# Reading a minibinder's interface with an ArsR regulator

A tryptophan, the only one in the target's sequence, sits on a strand at one side of the binding site. The target is an ArsR-family transcriptional regulator from Negativicutes, and the binder is a helical minibinder of 77 residues.

Target sequence: MKDLAQIFKALGDETRLEIVKMLRGRQLCVCEIMDAFKLSQPAISHHLKILRQAGVIDDAKEGKWVFYSLNPEAFRLIEAFLTQIRRLDEGEARRRPCSPYQIQQEEEEE

Starting binder: SKERERRYKRDIEEELADADDPKEFEFELRQLFFYLLKKGLATKRQVRSYAAFAIRLMKAKGWDTSDVNDMVEELAQ

The two are predicted to dock like this:
């Protein structure tokens, strides 16, 4: 399983988010990605490397072509995490720590 | 053109500087050469010349170059 933190780090870039948006529902070759950005090929290659290593995208060789596509498992992990966080706020009465009042949290926000 | 030739040689140098090993560099060369051929930005002869340039840089680093020409001929076919 890919590390969720690695996935978020890989997505924490404007260019990489745009690449992910481009791949929604399709496969693209490097040519198509290069045409969409005014970046050198080394710059695009670096972004794709980060996304591949985090498990956000996959590459597949078909003859001479290399195609990139989204890895749905990465997005399933993100969705599960975000759903869990949201439901922790919605699904339970407020939990108290050992203290009856949360003064320390307010003080730490200074 | 000579301006394009300088640009692509610079791109090859940048890919080399960023690559951790010869296999990674070869993967990135494949992507560049494929792009140049498909967009009509280089002829097969020109790509072979860029490959020779890349091989020279790899040899200066002591990297294995044995697969580069085979990759280029695969793309050129």
């Amino acid at each position: 399983m890919k590390d969720l933190a690695q996935i978020f780090k890989a997505l924490g870039d404007e260019t990489r988010l745009e690449i992910v948006k481009m791949l929604r529902g399709r496969q693209l070759c490097v040519c198509e990605i290069m045409d969409a950005f005014k970046l050198s090929q080394p710059a695009i290659s670096h972004h794709l490397k980060i996304l591949r290593q985090a498990g956000v995208i996959d590459d597949a060789k078909e003859g001479k072509w290399v195609f990139y596509s989204l890895n749905p498992e990465a997005f399933r992990l993100i969705e599960a995490f975000l759903t869990q966080i949201r439901r922790l706020d919605e699904g339970e009465a407020r939990r108290r720590p050992c203290s009856p009042y949360q003064i320390q949290q307010e003080e730490e926000e200074e | 053109s000579k301006e394009r030739e300088r640009r692509y040689k610079r791109d090859i140098e940048e890919e080399l500087a960023d690559a951790d090993d010869p296999k990674e560099f070869e993967f990135e060369l494949r992507q560049l050469f494929f792009y140049l051929l498909k967009k009509g930005l280089a002829t097969k002869r020109q790509v072979r010349s860029y490959a020779a340039f890349a091989i020279r840089l790899m040899k200066a680093k002591g990297w294995d170059t044995s697969d580069v020409n085979d990759m280029v001929e695969e793309l050129a076919q």

Every structure and outcome here is computed, so the verdicts reflect predictions about the interface and not measured affinities. Each variant makes one substitution in the current lead, meaning the best design so far, and is compared with it.

## Around the target's Gln41 and Ser45

The first variant, Q31L, changes a glutamine in the binder's second helix that rests against the target's Val30 and Val66 and hydrogen-bonds to Tyr68. It is predicted to diminish binding greatly, and the starting design remains the current lead. No reliable bound arrangement emerges. Leucine could suit the two valines, but its side chain cannot form hydrogen bonds, which suggests that this site needs the polar amide.

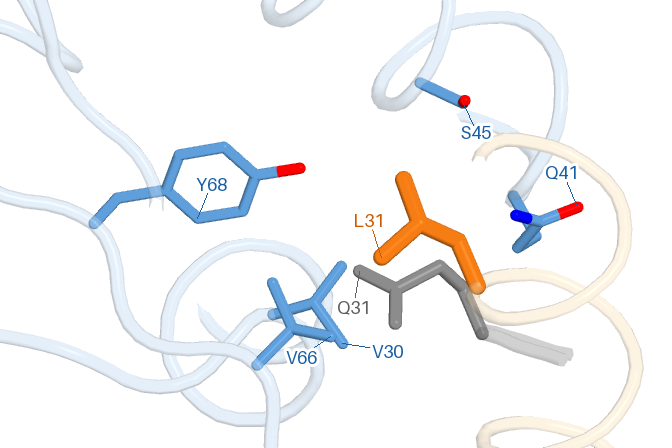
Q31L beside the target's Val30, Val66 and Tyr68, with the old side chain in gray, the new one in orange and target residues in blue. These views use one predicted model apiece and draw its polar contacts as dashes; the description keeps to bonds found in a majority of the models.

In the binder's first helix, Glu15 lies against the target's Pro42 and hydrogen-bonds to Ser45. With E15F, predicted binding is essentially unchanged, and the substitution is not kept. The phenylalanine touches Gln41 and Pro42 but gives up the hydrogen bond, while the binder's Arg30 and Phe34 lose some contacts. Added packing may roughly offset these losses.

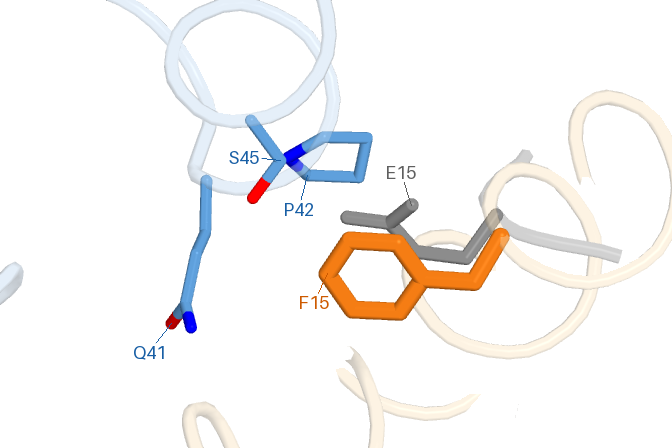
E15F with the target's Gln41, Pro42 and Ser45.

E28P replaces a second-helix glutamate that hydrogen-bonds to the target's Ser45 and forms a salt bridge with Arg52. Predicted binding diminishes sharply, and the binder cannot be placed with confidence. Proline can make neither interaction. It also lacks the backbone NH that a helix relies on, so lost contacts and a distorted helix could both contribute.

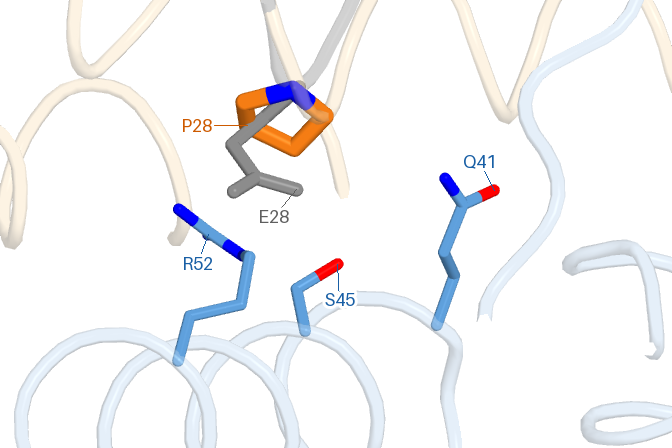
E28P near the target's Gln41, Ser45 and Arg52.

One turn along, the binder's Leu32 leans on the target's Gln41. The substitution L32F is predicted to boost binding, and this variant becomes the current lead. Phenylalanine has the same partner, so no new contact explains the gain. Its broad, flat ring may simply cover the glutamine better than a branched leucine does.

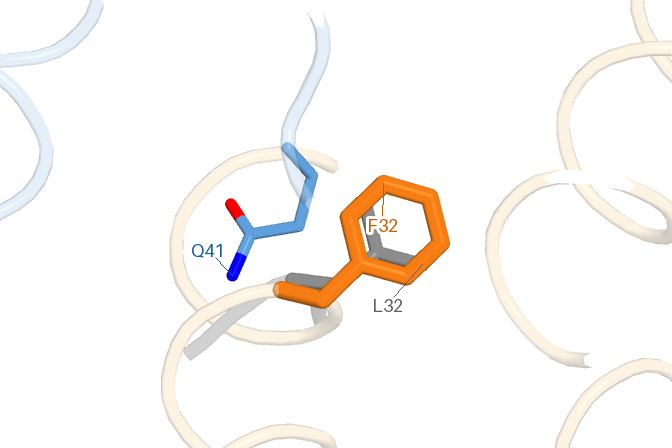
L32F next to the target's Gln41.

## The target's Lys64, Pro42 and Cys31 patches

Leu75, in the binder's fourth helix, packs against the target's Lys64 and also hydrogen-bonds to it through the backbone. L75E is predicted to diminish binding and is set aside. Although opposite in charge to the lysine, the glutamate finds no stable target contact. The binder's Phe27 also parts from Asp59, and its Arg30 from Lys61 and Gly63. Nonpolar contact with the lysine's long carbon chain may be worth more here than a possible exposed salt bridge.

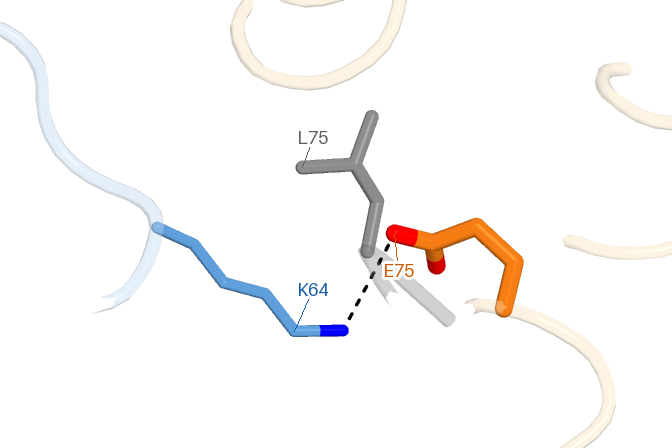
L75E and the target's Lys64.

E15V returns to the binder glutamate that meets the target's Pro42 and Ser45. Modelled binding diminishes, so the glutamate stays. Valine keeps only the Pro42 contact. Elsewhere, hydrogen bonds to the target's Gly63 and Lys64 disappear, while contacts with Gln53 and Tyr68 form. Unlike phenylalanine, valine is perhaps too small to make up for the missing Ser45 bond, and its branching close to the backbone suits a helix poorly.

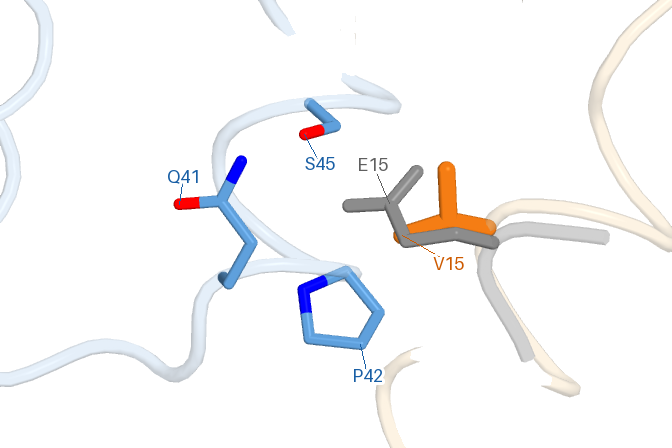
E15V alongside the target's Gln41, Pro42 and Ser45.

The binder's Tyr35, on the second helix, covers the target's Cys31 and Met34. Y35R is predicted to boost binding greatly, and it joins L32F in the current lead. Arginine keeps both contacts and reaches Gln41, where it packs and forms a hydrogen bond. The binder's Gln31 gains a backbone hydrogen bond to Gln41 too, although Asp18 loses a salt bridge to the target's Lys49 and Arg30 loses its contacts with Lys61 and Gly63. Arginine's carbon chain probably stands in for the ring while its polar tip adds a new attachment.

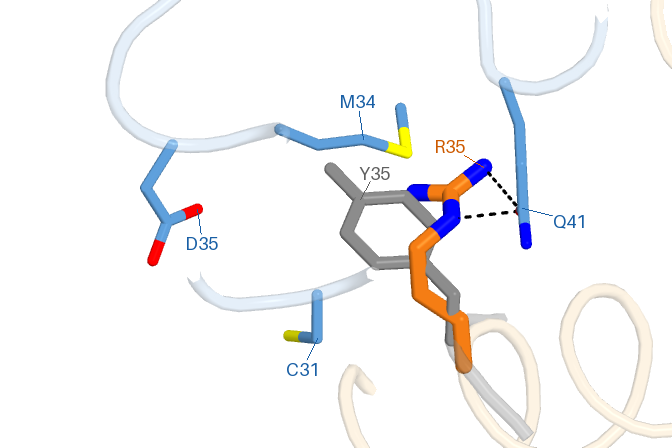
Y35R among the target's Cys31, Met34, Asp35 and Gln41.

Next door on the binder, Phe34 sits against the target's Lys64 and the tryptophan, Trp65. F34G is predicted to diminish binding severely, leaving no trustworthy model of the complex. Glycine removes the whole packing surface and makes a helix more flexible, and either effect could account for the loss.

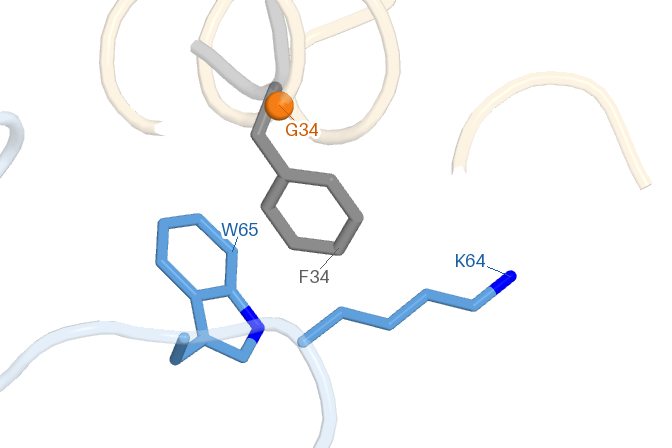
F34G with the target's Lys64 and Trp65.

## The binder's acidic residues and the Trp65 edge

D11V alters a first-helix aspartate whose only target contact is with Pro42. The result is a steep drop in predicted binding, with no dependable placement of the binder. That modest contact does not explain so large an effect. One possibility is that the negative charge matters: Pro42 lies near the start of a target helix, where free backbone NH groups favor acidic neighbors.

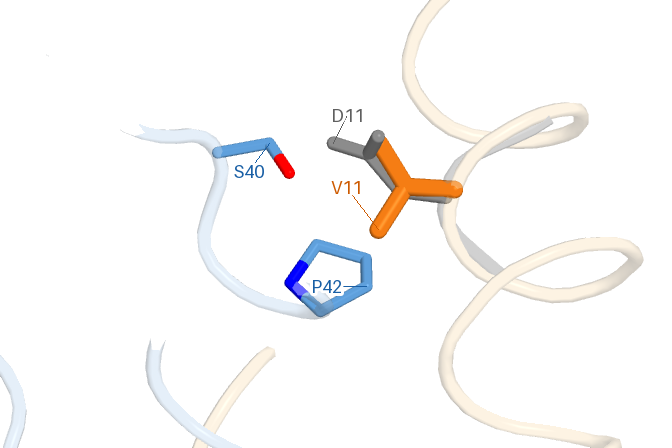
D11V near the target's Ser40 and Pro42.

Early in the binder's second helix, Glu24 lies along the target's Lys49 and forms a salt bridge with it. E24L greatly diminishes predicted binding, and the modelled complex becomes uncertain. Leucine could in principle pack against the lysine but cannot pair with its charge, so the salt bridge is probably the important part.

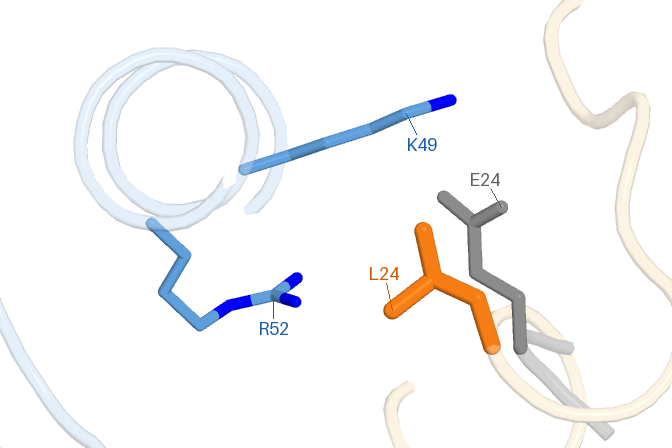
E24L beside the target's Lys49 and Arg52.

E28G revisits the binder glutamate that links the target's Ser45 and Arg52. This variant is also predicted to diminish binding by a wide margin. Glycine only grazes Ser45 and makes no salt bridge, and the binder's Arg35 loses its hydrogen bond to Gln41. New packing on the target's Val30 and Cys31 does not compensate. Together with E28P, this points to the glutamate's polar contacts, though both replacements are also poor helix formers.

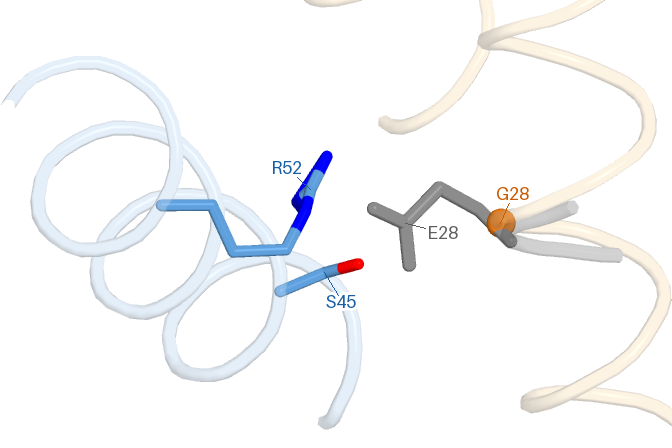
E28G with the target's Ser45 and Arg52.

Near the end of the second helix, the binder's Lys38 touches the target's Trp65. A boost in binding is predicted for K38H, which is carried forward with L32F and Y35R. Histidine stays against Trp65, and the binder's Arg30 regains its contacts with Lys61 and the Gly63 backbone. A compact ring may settle on the tryptophan more readily than a flexible lysine does.

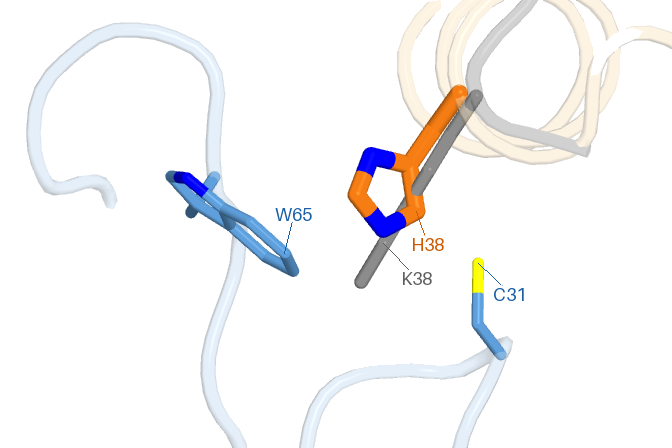
K38H next to the target's Cys31 and Trp65.

## The first helix and the loop beside it

D11R reverses the charge of the binder aspartate that touches the target's Pro42. Computed binding diminishes drastically, and no convincing complex forms. With no new contacts to inspect, the cause is uncertain, but a long, positive side chain would be a poor match for the start of the target helix.

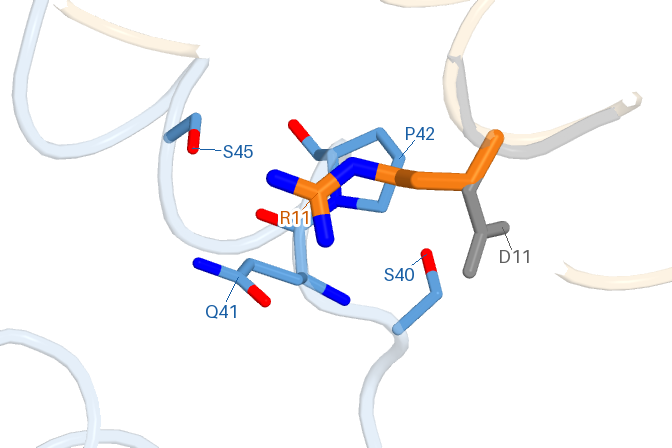
D11R among the target's Ser40, Gln41, Pro42 and Ser45.

In the loop after the binder's first helix, Asp20 forms a salt bridge with the target's Lys49. D20E leaves predicted binding about where it was, and the current lead stands. The longer glutamate merely brushes Lys49 and Gln53. This loop salt bridge seems dispensable, perhaps because the binder's Glu24 still pairs with the same lysine.

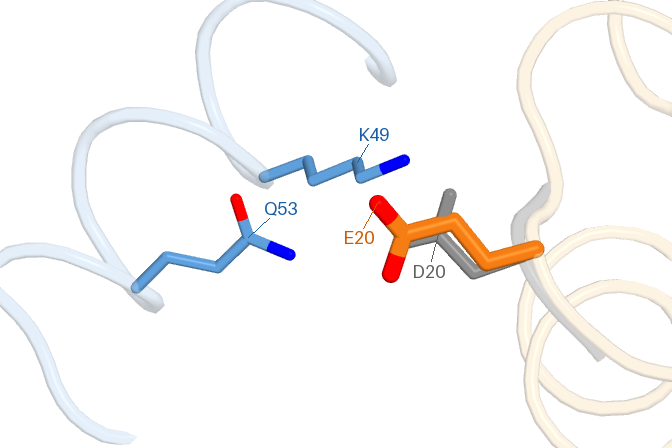
D20E near the target's Lys49 and Gln53.

With D11I, isoleucine takes the place of the binder aspartate beside the target's Pro42. The substitution is predicted to diminish binding heavily, and the binder again has no reliable position. Two nonpolar residues and a positive one have now fared alike, suggesting that this spot calls for aspartate's charge or its short, polar shape.

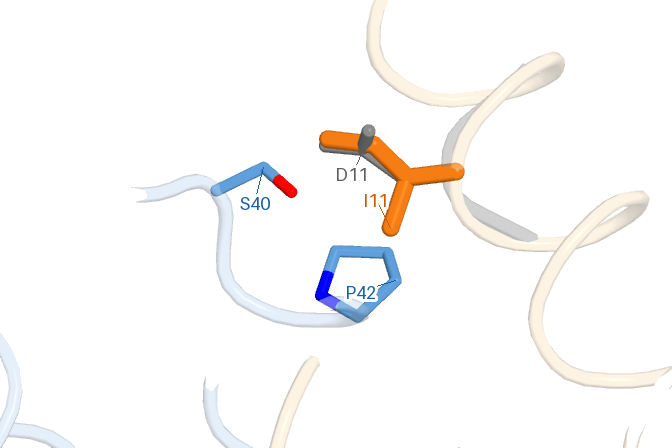
D11I with the target's Ser40 and Pro42.

## The target's strands and the neighboring helix

Arg30, on the binder's second helix, packs against the target's Lys61 despite their like charges and hydrogen-bonds to the Gly63 backbone. R30Y makes no appreciable difference to predicted binding and is not adopted. Tyrosine contacts Lys61, Lys64 and Val66 and bonds to the Lys64 backbone. The binder's Glu74 gains a salt bridge with Lys61, while its Leu75 stops packing on Lys64. One set of contacts appears to replace another of similar value.

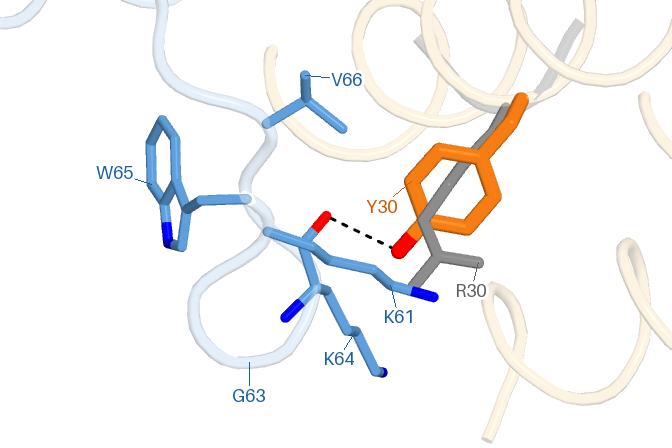
R30Y beside the target's Lys61, Gly63, Lys64 and Val66.

E15R puts a positive charge where the binder's glutamate meets the target's Pro42 and Ser45. Binding is predicted to diminish greatly. Arginine still hydrogen-bonds to Ser45 but packs on Gln41 instead of Pro42, and the binder's Gln31 and Phe32 both lose their contacts with Gln41. It may be crowding its neighbors away from that residue. Read alongside E15F, this suggests that the Ser45 bond alone does not decide the outcome at this position.

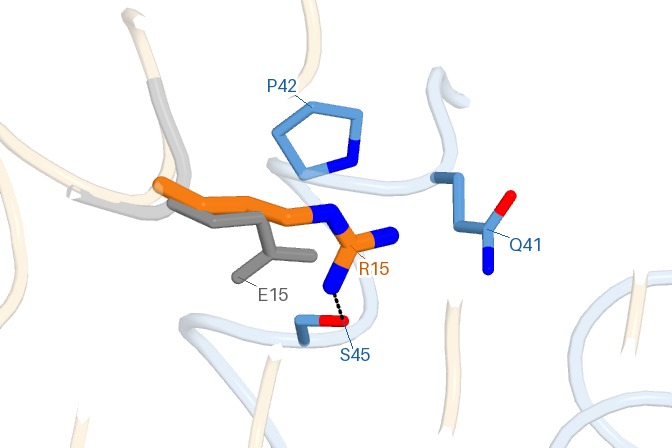
E15R with the target's Gln41, Pro42 and Ser45.

At the binder's C-terminus, Gln77 makes a backbone hydrogen bond to the target's Lys64. Predicted binding holds steady with Q77R, so the glutamine is retained. Arginine makes the same bond, as is plausible for a contact that does not use the binder's side chain.

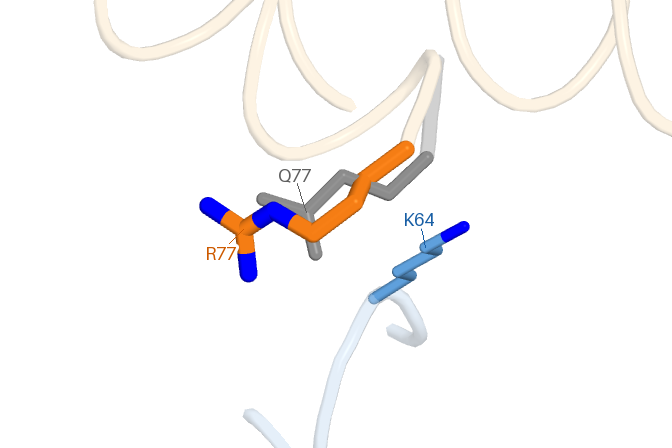
Q77R and the target's Lys64.

Q31L is now made in the current lead, where the binder's Gln31 packs against the target's Val66 and Tyr68, hydrogen-bonds to Tyr68 and has a backbone hydrogen bond to Gln41. Once more, predicted binding diminishes sharply. The binder docks differently, with Leu31 against the target's Met1 and Leu77, outside the original site. The improvements elsewhere apparently cannot replace the glutamine's role in positioning the binder.

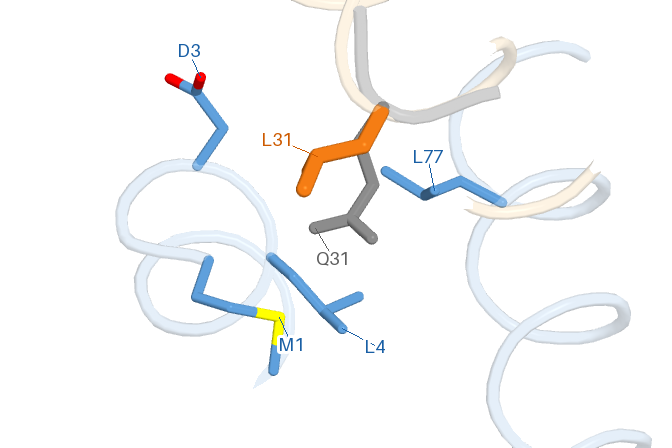
Q31L with the target's Met1, Asp3, Leu4 and Leu77.

## The interface as a whole

The best design overall combines L32F, Y35R and K38H, and is predicted to bind far better than the starting design.

Final binder: SKERERRYKRDIEEELADADDPKEFEFELRQFFFRLLHKGLATKRQVRSYAAFAIRLMKAKGWDTSDVNDMVEELAQ

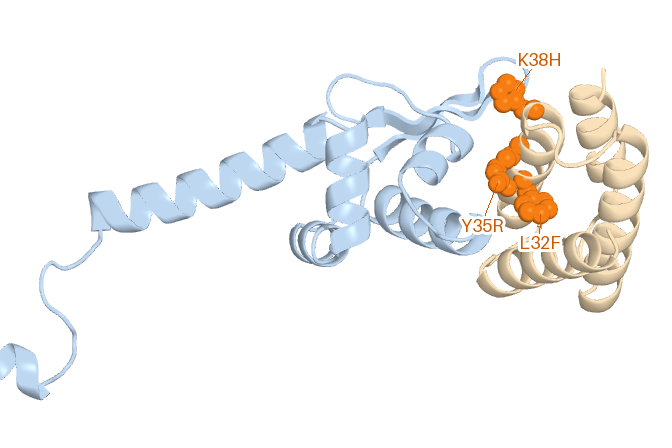
The whole final complex, with the target in pale blue, the binder in pale orange and the side chains changed by L32F, Y35R and K38H as orange spheres.

The predictions favor a binder whose second helix carries most of the interface. Its polar anchors are Glu24 for the target's Lys49, Glu28 for Ser45 and Arg52, and Gln31 for Tyr68. Farther along, rings are favored: Phe32 against the target's Gln41, and Phe34 and His38 against Trp65. Binder position 35 does best with arginine, which can both pack on Cys31 and Met34 and hydrogen-bond to Gln41.

Outside that helix, the predictions favor Asp11 beside the target's Pro42 and a nonpolar Leu75 against Lys64. Binder position 15 accepts glutamate or phenylalanine, but not valine or arginine. Positions 20, 30 and 77 each tolerate the one alternative tried, without a predicted gain.

The changes to avoid, on these predictions, are making the binder's Asp11, Glu24 or Gln31 nonpolar, reversing the charge at 11 or 15, and making Leu75 acidic. The same goes for proline at 28 and glycine at 28 or 34, which remove contacts with the target and may also unsettle the main binding helix.